# A nanobody against a nuclear pore complex subunit

A methionine sits on a helix of the target, offering a flexible, nonpolar side chain among lysine, glutamate and glutamine neighbours. The target is a Bacteroidota protein annotated as a nuclear pore complex subunit, possibly one domain of it, and the binder is a nanobody.

Target sequence: MKDFVLEKTVKTPYVNCDSKSGVIKIIGRSIPENPEEFYLSIFDWIDKYFENPQKETTVNVQLEYINSGSSKFIMELFQRLQDYHDKGFLSKINWYYEEDDEAVLELGKHYQSMINIPFKLIEIY

Starting nanobody: QVQLVESGGGSVQPGESLRLSCQASGRFSDFLYTAWYRQAPGKQRELVARIFFFNRTNYGDSAWGRFTISRDNTRNTVYLQMTSLNVEDTAVYYCNGGILEGSDGIKVTDYWGRGTQVTVSS

This is the structural model for those sequences.
């Protein structure tokens, strides 16, 4: 299983999907003009990874800015993880937010309320 | 401002079927989720069904196996197909939808319809 890395751009986050550690990172800004094109590659990797996953998969999300289009794909990402978790492939989500970024915190709370796997809201400075 | 308008409510006998419709003044493709809730006399409002942008669905316990939520983006309509209705399904049914709004795109605003009455009586 090969790792998947996308470098950060002004409109898209850094993505690192590490099959050996079971750690997925999505960090930066998510305002792509075509969020489907960007996020479908991540979904494809995730589905292949879960054919033989690590005992627990950790997804770390740290988005300083996100548009409405991306928010729908982030929900789908989390629901995809929930499907695998419900099949016994344990997953957890860490949502990072800066102390004074009330908007990112509130979005994280909204996702947390709708997702049934471990979902932590983690403040950073 | 988004408006949600329910239709298709009415009176039916136990065992019959009914389809509720919800239309939005905006596009349902802009919604993170759309849902049906209901509130029976003397009871708290409860989730019946929810559909997300990618057609994933959640069902409340009372609806499981009998009700189906669906979305038709061409008609900009969300449906609740109810089958095998019984008197305990008598309630006002509300359409709900969440939209991510604002320039930063991170505040979810919940919109609610005014509701449509469903009455099941023998």
């Amino acid at each position: 299983m090969k790792d998947f890395v996308l470098e950060k751009t002004v409109k898209t986050p850094y993505v690192n999907c590490d099959s050996k550690s079971g750690v997925i990172k999505i960090i930066g800004r998510s305002i792509p003009e075509n969020p489907e094109e960007f996020y479908l590659s991540i979904f494809d990797w995730i589905d292949k990874y879960f054919e033989n996953p690590q005992k627990e998969t950790t997804v770390n999300v740290q988005l300083e800015y996100i548009n409405s289009g991306s928010s729908k794909f982030i929900m789908e990402l989390f629901q995809r993880l929930q499907d695998y978790h419900d099949k016994g492939f344990l997953s957890k989500i860490n949502w990072y937010y800066e102390e004074d970024d009330e908007a990112v915190l509130e979005l994280g709370k909204h996702y947390q309320s709708m997702i049934n796997i471990p979902f932590k809201l983690i403040e950073i400075y | 401002q988004v408006q949600l308008v329910e239709s298709g409510g009415g009176s039916v006998q136990p065992g019959e079927s009914l389809r509720l419709s919800c239309q939005a003044s905006g596009r349902f493709s802009d919604f993170l989720y759309t849902a049906w809730y209901r509130q029976a006399p003397g009871k708290q409002r409860e989730l019946v069904a929810r559909i997300f942008f990618f057609n994933r669905t959640n069902y409340g316990d009372s609806a499981w196996g009998r009700f189906t939520i669906s979305r038709d983006n061409t008609r900009n309509t969300v449906y609740l197909q109810m089958t095998s209705l019984n008197v305990e399904d008598t309630a006002v049914y509300y359409c709900n939808g969440g939209i991510l709004e604002g320039s930063d795109g991170i505040k979810v605003t919940d919109y609610w319809g005014r509701g449509t009455q469903v009455t099941v009586s023998s």

Every structure here is predicted, and every binding outcome is inferred from those structures rather than measured. Numbering is sequential along each chain, following no antibody scheme. Each trial mutates the baseline, the best nanobody so far, and is compared with it.

## The loops around the site

Problem 1. What does methionine in place of Tyr33 in CDR1 do?

Solution. Predicted binding is about the same, and the baseline stays. Tyr33 rests against target His110 and Met114. The variant cannot be placed reliably, so whether methionine takes over that role is unknown.

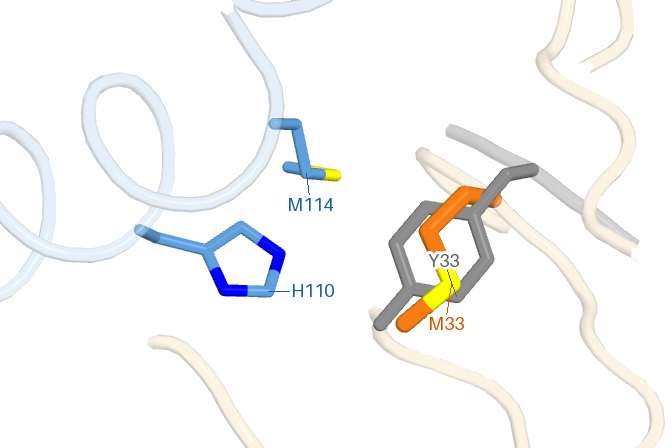
Methionine (orange) in place of Tyr33 (gray), with target His110 and Met114 (blue). Each close-up shows one of several predicted models, with close polar atoms joined by dashes; a bond that most other predictions lack is treated as absent in the text.

Problem 2. How does the design fare with phenylalanine in place of Arg56 in CDR2 and alanine in place of Val108 in CDR3?

Solution. It underperforms in silico and is dropped. Arg56 forms salt bridges with target Glu76 and Asp83, while Val108 touches target His110. Losing either the charge or the nonpolar bulk could matter, but there is no dependable model of the variant.

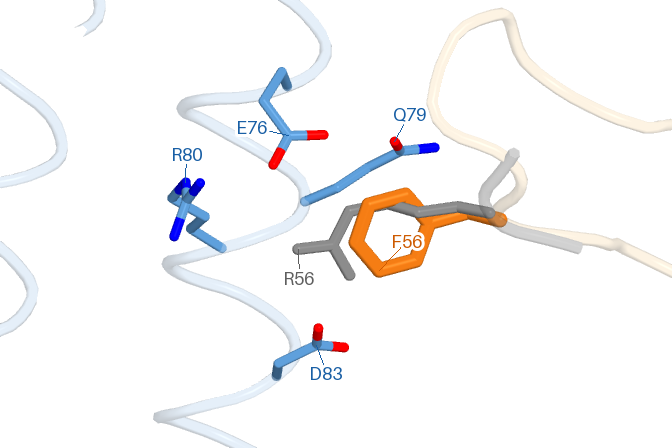
Phenylalanine in place of Arg56, with target Glu76, Gln79, Arg80 and Asp83.

Problem 3. What follows from glutamate in place of Asp104 in CDR3?

Solution. The predicted effect is positive, and Glu104 is kept. Aspartate only grazes target Tyr65 and Ala103, and the longer glutamate finds no consistent partner, so the contacts do not explain the gain.

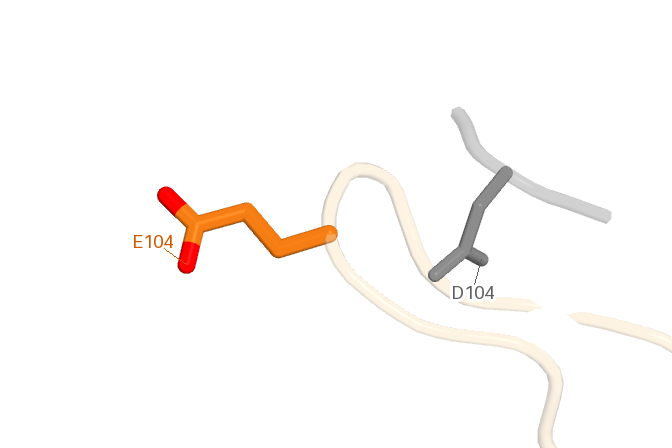
Glutamate in place of Asp104, with the old binder laid onto the new pose.

## The helical face

Problem 4. What happens with glutamate in place of Leu32 in CDR1 and leucine in place of Val108?

Solution. Predicted binding is stronger, and both mutations join the baseline. Leu32 lies against target Lys72 and Met75. Glu32 keeps the methionine contact and hydrogen-bonds to target Ser71 and His110, while Leu108 touches that histidine as valine does. The binder gives up Tyr33's hydrogen bond to target His110 and Arg56's packing against target Glu76. Glutamate may suit this spot by pairing a nonpolar stem with a polar tip, though neither mutation is tested alone.

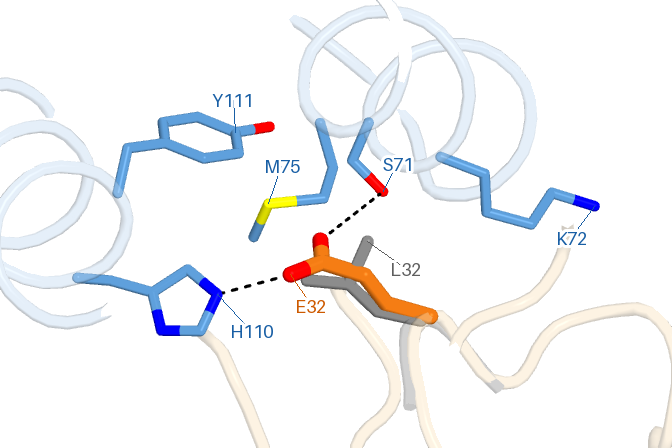
Glutamate in place of Leu32, with target Ser71, Lys72, Met75 and His110.

Problem 5. How does CDR2 respond to tyrosine in place of both Phe53 and Arg56?

Solution. The pair is predicted to impair binding and is discarded. Tyr53 meets target Lys72 as phenylalanine does. Tyr56 lies against target Glu76 and Gln79 but cannot reproduce arginine's salt bridges to target Glu76 and Asp83. The missing charge is a plausible cause, as in the second trial.

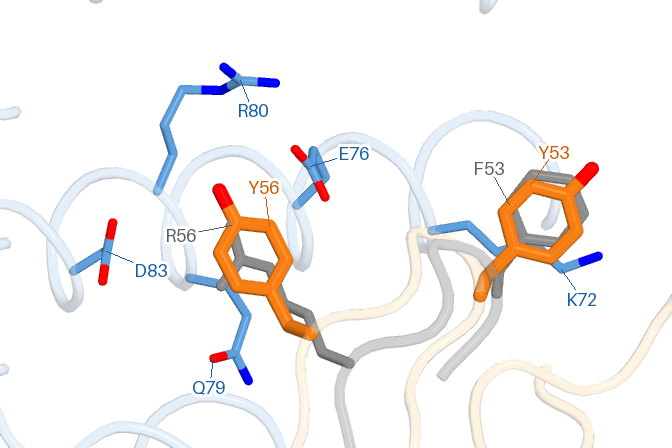
Tyrosine in place of Phe53 and Arg56, with target Lys72, Glu76, Gln79 and Asp83.

Problem 6. Consider tyrosine in place of Phe52, lysine in place of Arg56, methionine in place of Ser103 and lysine in place of Ile106. What is their joint effect on the design?

Solution. Predicted binding is far weaker, and none is kept. No reliable pose emerges. In the baseline, CDR2's Phe52 covers target Met75, Gln79 and Met114, CDR3's Ile106 touches target Leu107, and Ser103 has no steady partner. Pressing a hydroxyl or a charge against these largely nonpolar surfaces may be costly.

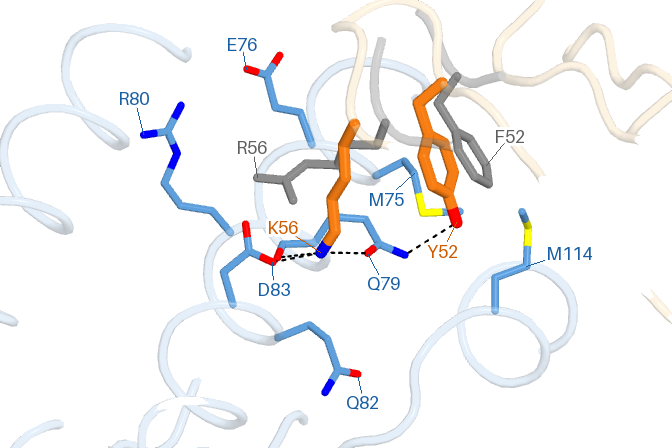
Lysine in place of Arg56 and tyrosine in place of Phe52, with target Met75, Glu76, Gln79, Asp83 and Met114.

Problem 7. What does lysine in place of Arg56 do alone?

Solution. It is predicted to stabilize the complex and is carried forward. Lys56 gives up the salt bridge to target Glu76, keeps the one to target Asp83, and hydrogen-bonds to the side chain and backbone of target Gln79. Nearby, binder Phe54 shifts onto target Met75 and Gln79, leaving target Phe73 to binder Phe53. Lysine's compact charged tip may fit better here. The previous loss evidently involves the other mutations.

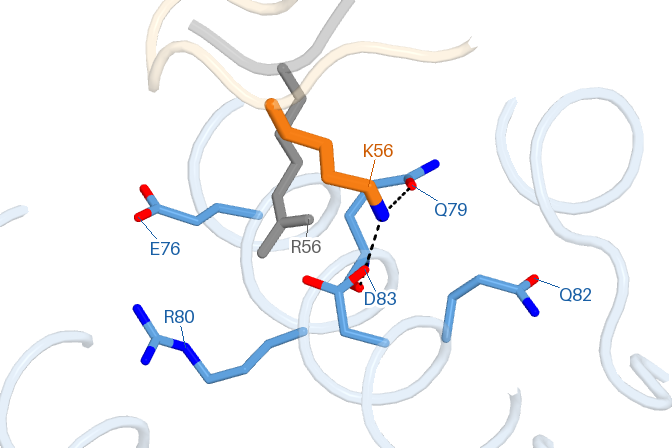
Lysine in place of Arg56, with target Glu76, Gln79 and Asp83.

Problem 8. What comes of methionine in place of Glu32, together with lysine in place of Glu101 in CDR3?

Solution. The predicted effect is strongly negative, so the baseline stands. Met32 touches target Lys72 and Met75, like the original leucine, but lacks glutamate's hydrogen bond to target His110. Glu101 only brushes target Ser68, and Lys101 has no lasting contact. CDR3 gains some packing, but hydrogen bonds from binder Lys56 to the target's Gln79 backbone and from binder Ser103 to target Tyr65 disappear. Lost polar contacts, the charge reversal or both may be responsible.

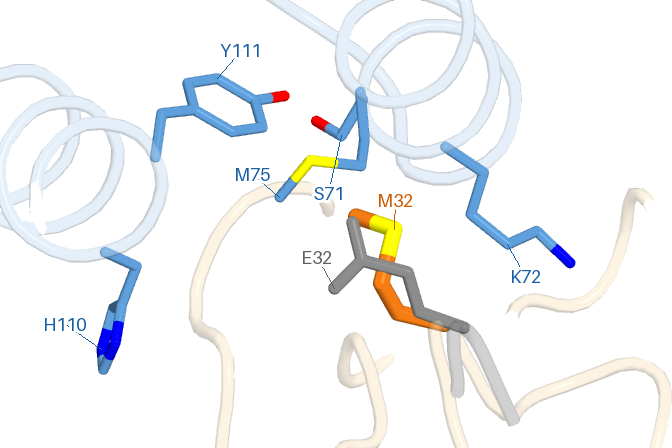
Methionine in place of Glu32, with target Ser71, Lys72, Met75 and His110.

## The strand and loop beside CDR3

Problem 9. How do arginine in place of Gly105 and valine in place of Ile106 affect the complex?

Solution. The variant outperforms the baseline in silico and replaces it. Where glycine scarcely reaches target Ala103, Arg105 rests against it, forms a salt bridge with target Asp101 and pairs backbone to backbone with target Ile66. Val106 retains contact with target Asn67, Ser68 and Leu107, trading Ile66 for Ser71.

Binder Gly102 gains a backbone hydrogen bond with target Ser68, as binder Ser103 loses its bond to target Tyr65. In CDR1, Glu32 and Tyr33 add packing against target Lys72 and His110, respectively. Backbone pairing and matched charges plausibly anchor the loop, though the mutations' shares are unknown.

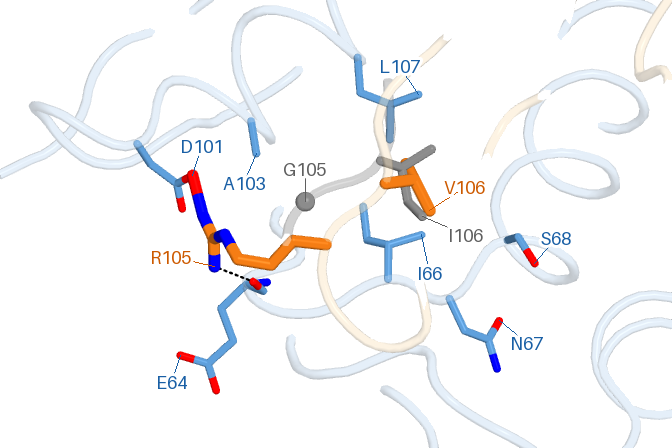
Arginine in place of Gly105 and valine in place of Ile106, with target Ile66, Ser68, Asp101, Ala103 and Leu107.

## The CDR2 aromatics and neighbouring loops

Problem 10. Take glutamate in place of Asp30, glutamine in place of Glu32, leucine in place of Phe53 and tyrosine in place of Gly102. What results?

Solution. The set is predicted to impair binding severely and is dropped. With the pose uncertain, only the old contacts offer clues. Asp30 hardly meets target Lys72, but Glu32 bonds to target His110, Phe53 lies across target Lys72 and Phe73, and Gly102 pairs with target Ser68. A weaker hydrogen bond, a missing ring or a crowded backbone could each contribute.

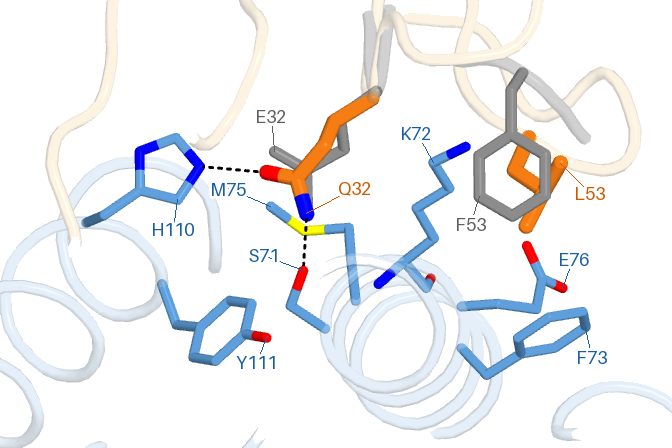
Glutamine in place of Glu32 and leucine in place of Phe53, with target Lys72, Phe73, Met75 and His110.

Problem 11. What about tryptophan in place of both Phe52 and Phe53?

Solution. Predicted binding is much weaker, and the baseline is unchanged. Phe52 sits against target Met75, Gln79 and Met114, and Phe53 against target Lys72 and Phe73. Either larger ring might fit poorly, but the variant yields no trustworthy pose to show which.

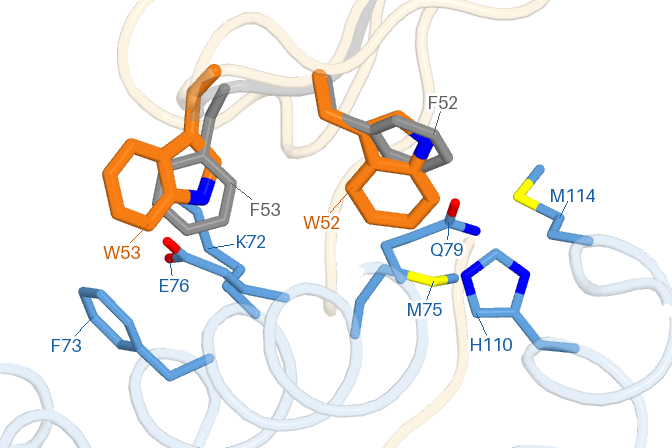
Tryptophan in place of Phe52 and Phe53, laid onto the earlier design's pose, with target Lys72, Phe73, Met75, Gln79 and Met114.

Problem 12. What is the effect of tryptophan in place of Phe52 alone?

Solution. It is predicted to destabilize the complex greatly, so Phe52 stays. Trp52 reaches the same target residues, but binder Tyr33 loses contact with target His110, and binder Phe54 with target Met75. The larger ring probably displaces its neighbours, which could also account for the previous trial.

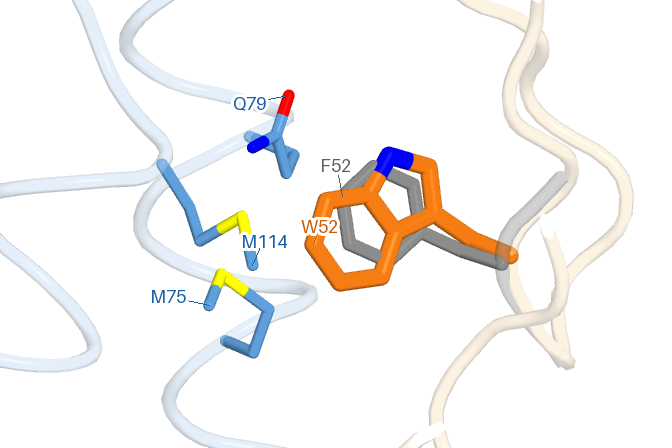
Tryptophan in place of Phe52, with target Met75, Gln79 and Met114.

Problem 13. How does the design fare with isoleucine in place of Phe28, tryptophan in place of Phe53, aspartate in place of Ser103 and glutamate in place of Asp110?

Solution. Together they are predicted to improve binding, and all are kept. Trp53 preserves the packing against target Lys72 and Phe73 and adds a hydrogen bond to that lysine's backbone, which phenylalanine's ring cannot donate. Binder positions 28 and 110 make no steady target contact before or after, and position 103 still only skims target Ile31, Ile66 and Asn67. The new bond offers an explanation, but Trp53 is not tested alone.

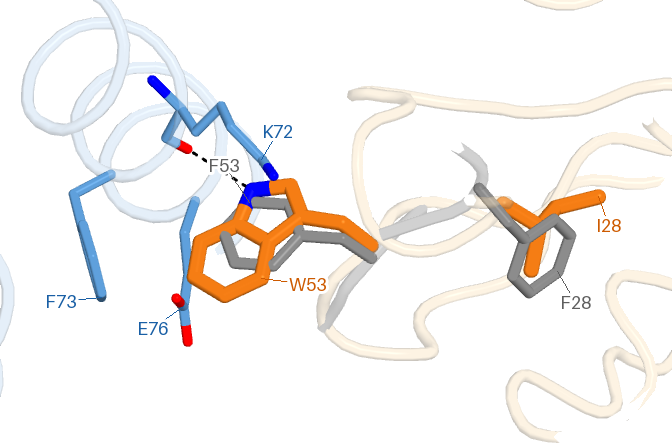
Tryptophan in place of Phe53 and isoleucine in place of Phe28, with target Lys72, Phe73 and Glu76.

Problem 14. What does methionine in place of Thr34 in CDR1 change?

Solution. The predicted effect is about neutral, and Thr34 remains. Neither side chain engages the target steadily, and a new contact between binder Leu100 and target His110 brings no clear benefit.

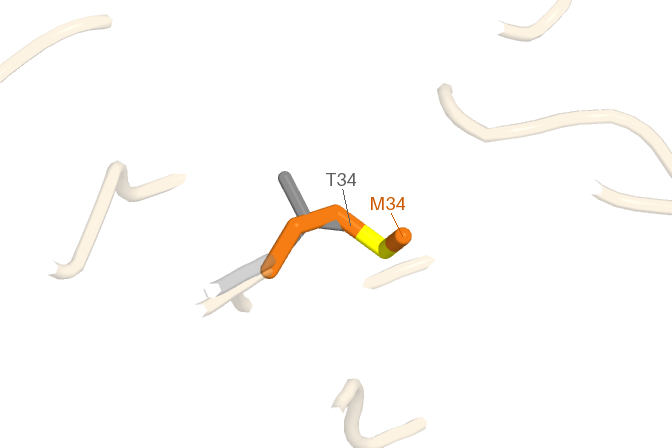
Methionine in place of Thr34.

Problem 15. What follows from proline in place of Tyr33, leucine in place of Phe52, isoleucine in place of Trp53 and phenylalanine in place of Leu100?

Solution. The variant underperforms in silico by a wide margin and is discarded. It has no reliable pose. The mutations remove rings that cover target Lys72, Phe73, Met75, His110 and Met114, along with Trp53's hydrogen bond. Proline may also distort CDR1, and phenylalanine may crowd the spot where Leu100 meets target Ser71 and Leu107.

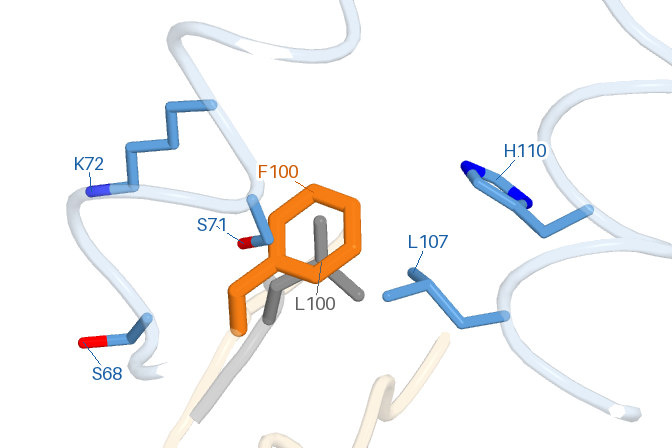
Phenylalanine in place of Leu100, with target Ser68, Ser71, Lys72, Leu107 and His110.

## The whole interface

The best design comes from trial 13, with a confidently modelled interface and far stronger predicted binding than the start. Its mutated residues are Ile28, Glu32, Trp53, Lys56, Asp103, Glu104, Arg105, Val106, Leu108 and Glu110.

Final nanobody: QVQLVESGGGSVQPGESLRLSCQASGRISDFEYTAWYRQAPGKQRELVARIFWFNKTNYGDSAWGRFTISRDNTRNTVYLQMTSLNVEDTAVYYCNGGILEGDERVKLTEYWGRGTQVTVSS

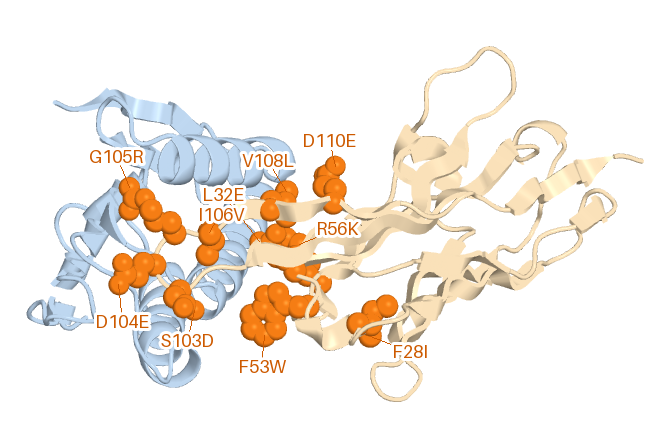
The final complex, with the target pale blue, the binder pale orange and side chains that differ from the start as orange spheres.

On the target's helices, the predictions favor aromatic cover: binder Phe52 over target Met75 and Met114, supported by binder Tyr33 and Phe54, with binder Trp53 against target Lys72 and Phe73. Around these rings, they favor an acceptor such as glutamate at binder position 32 for target His110, and a positive charge at binder position 56, preferably lysine, for target Gln79 and Asp83.

In CDR3, they favor backbone pairing with target Ile66 and Ser68, arginine at position 105 facing target Asp101, and aliphatic side chains at positions 100, 106 and 108 against target Leu107 or His110.

The clearest mutation to avoid is tryptophan at binder position 52. Other replacements there, removal of the charge at 32 or 56, bulk at 102 and lysine at 106 also accompany weaker predicted binding, although each appears only alongside other mutations.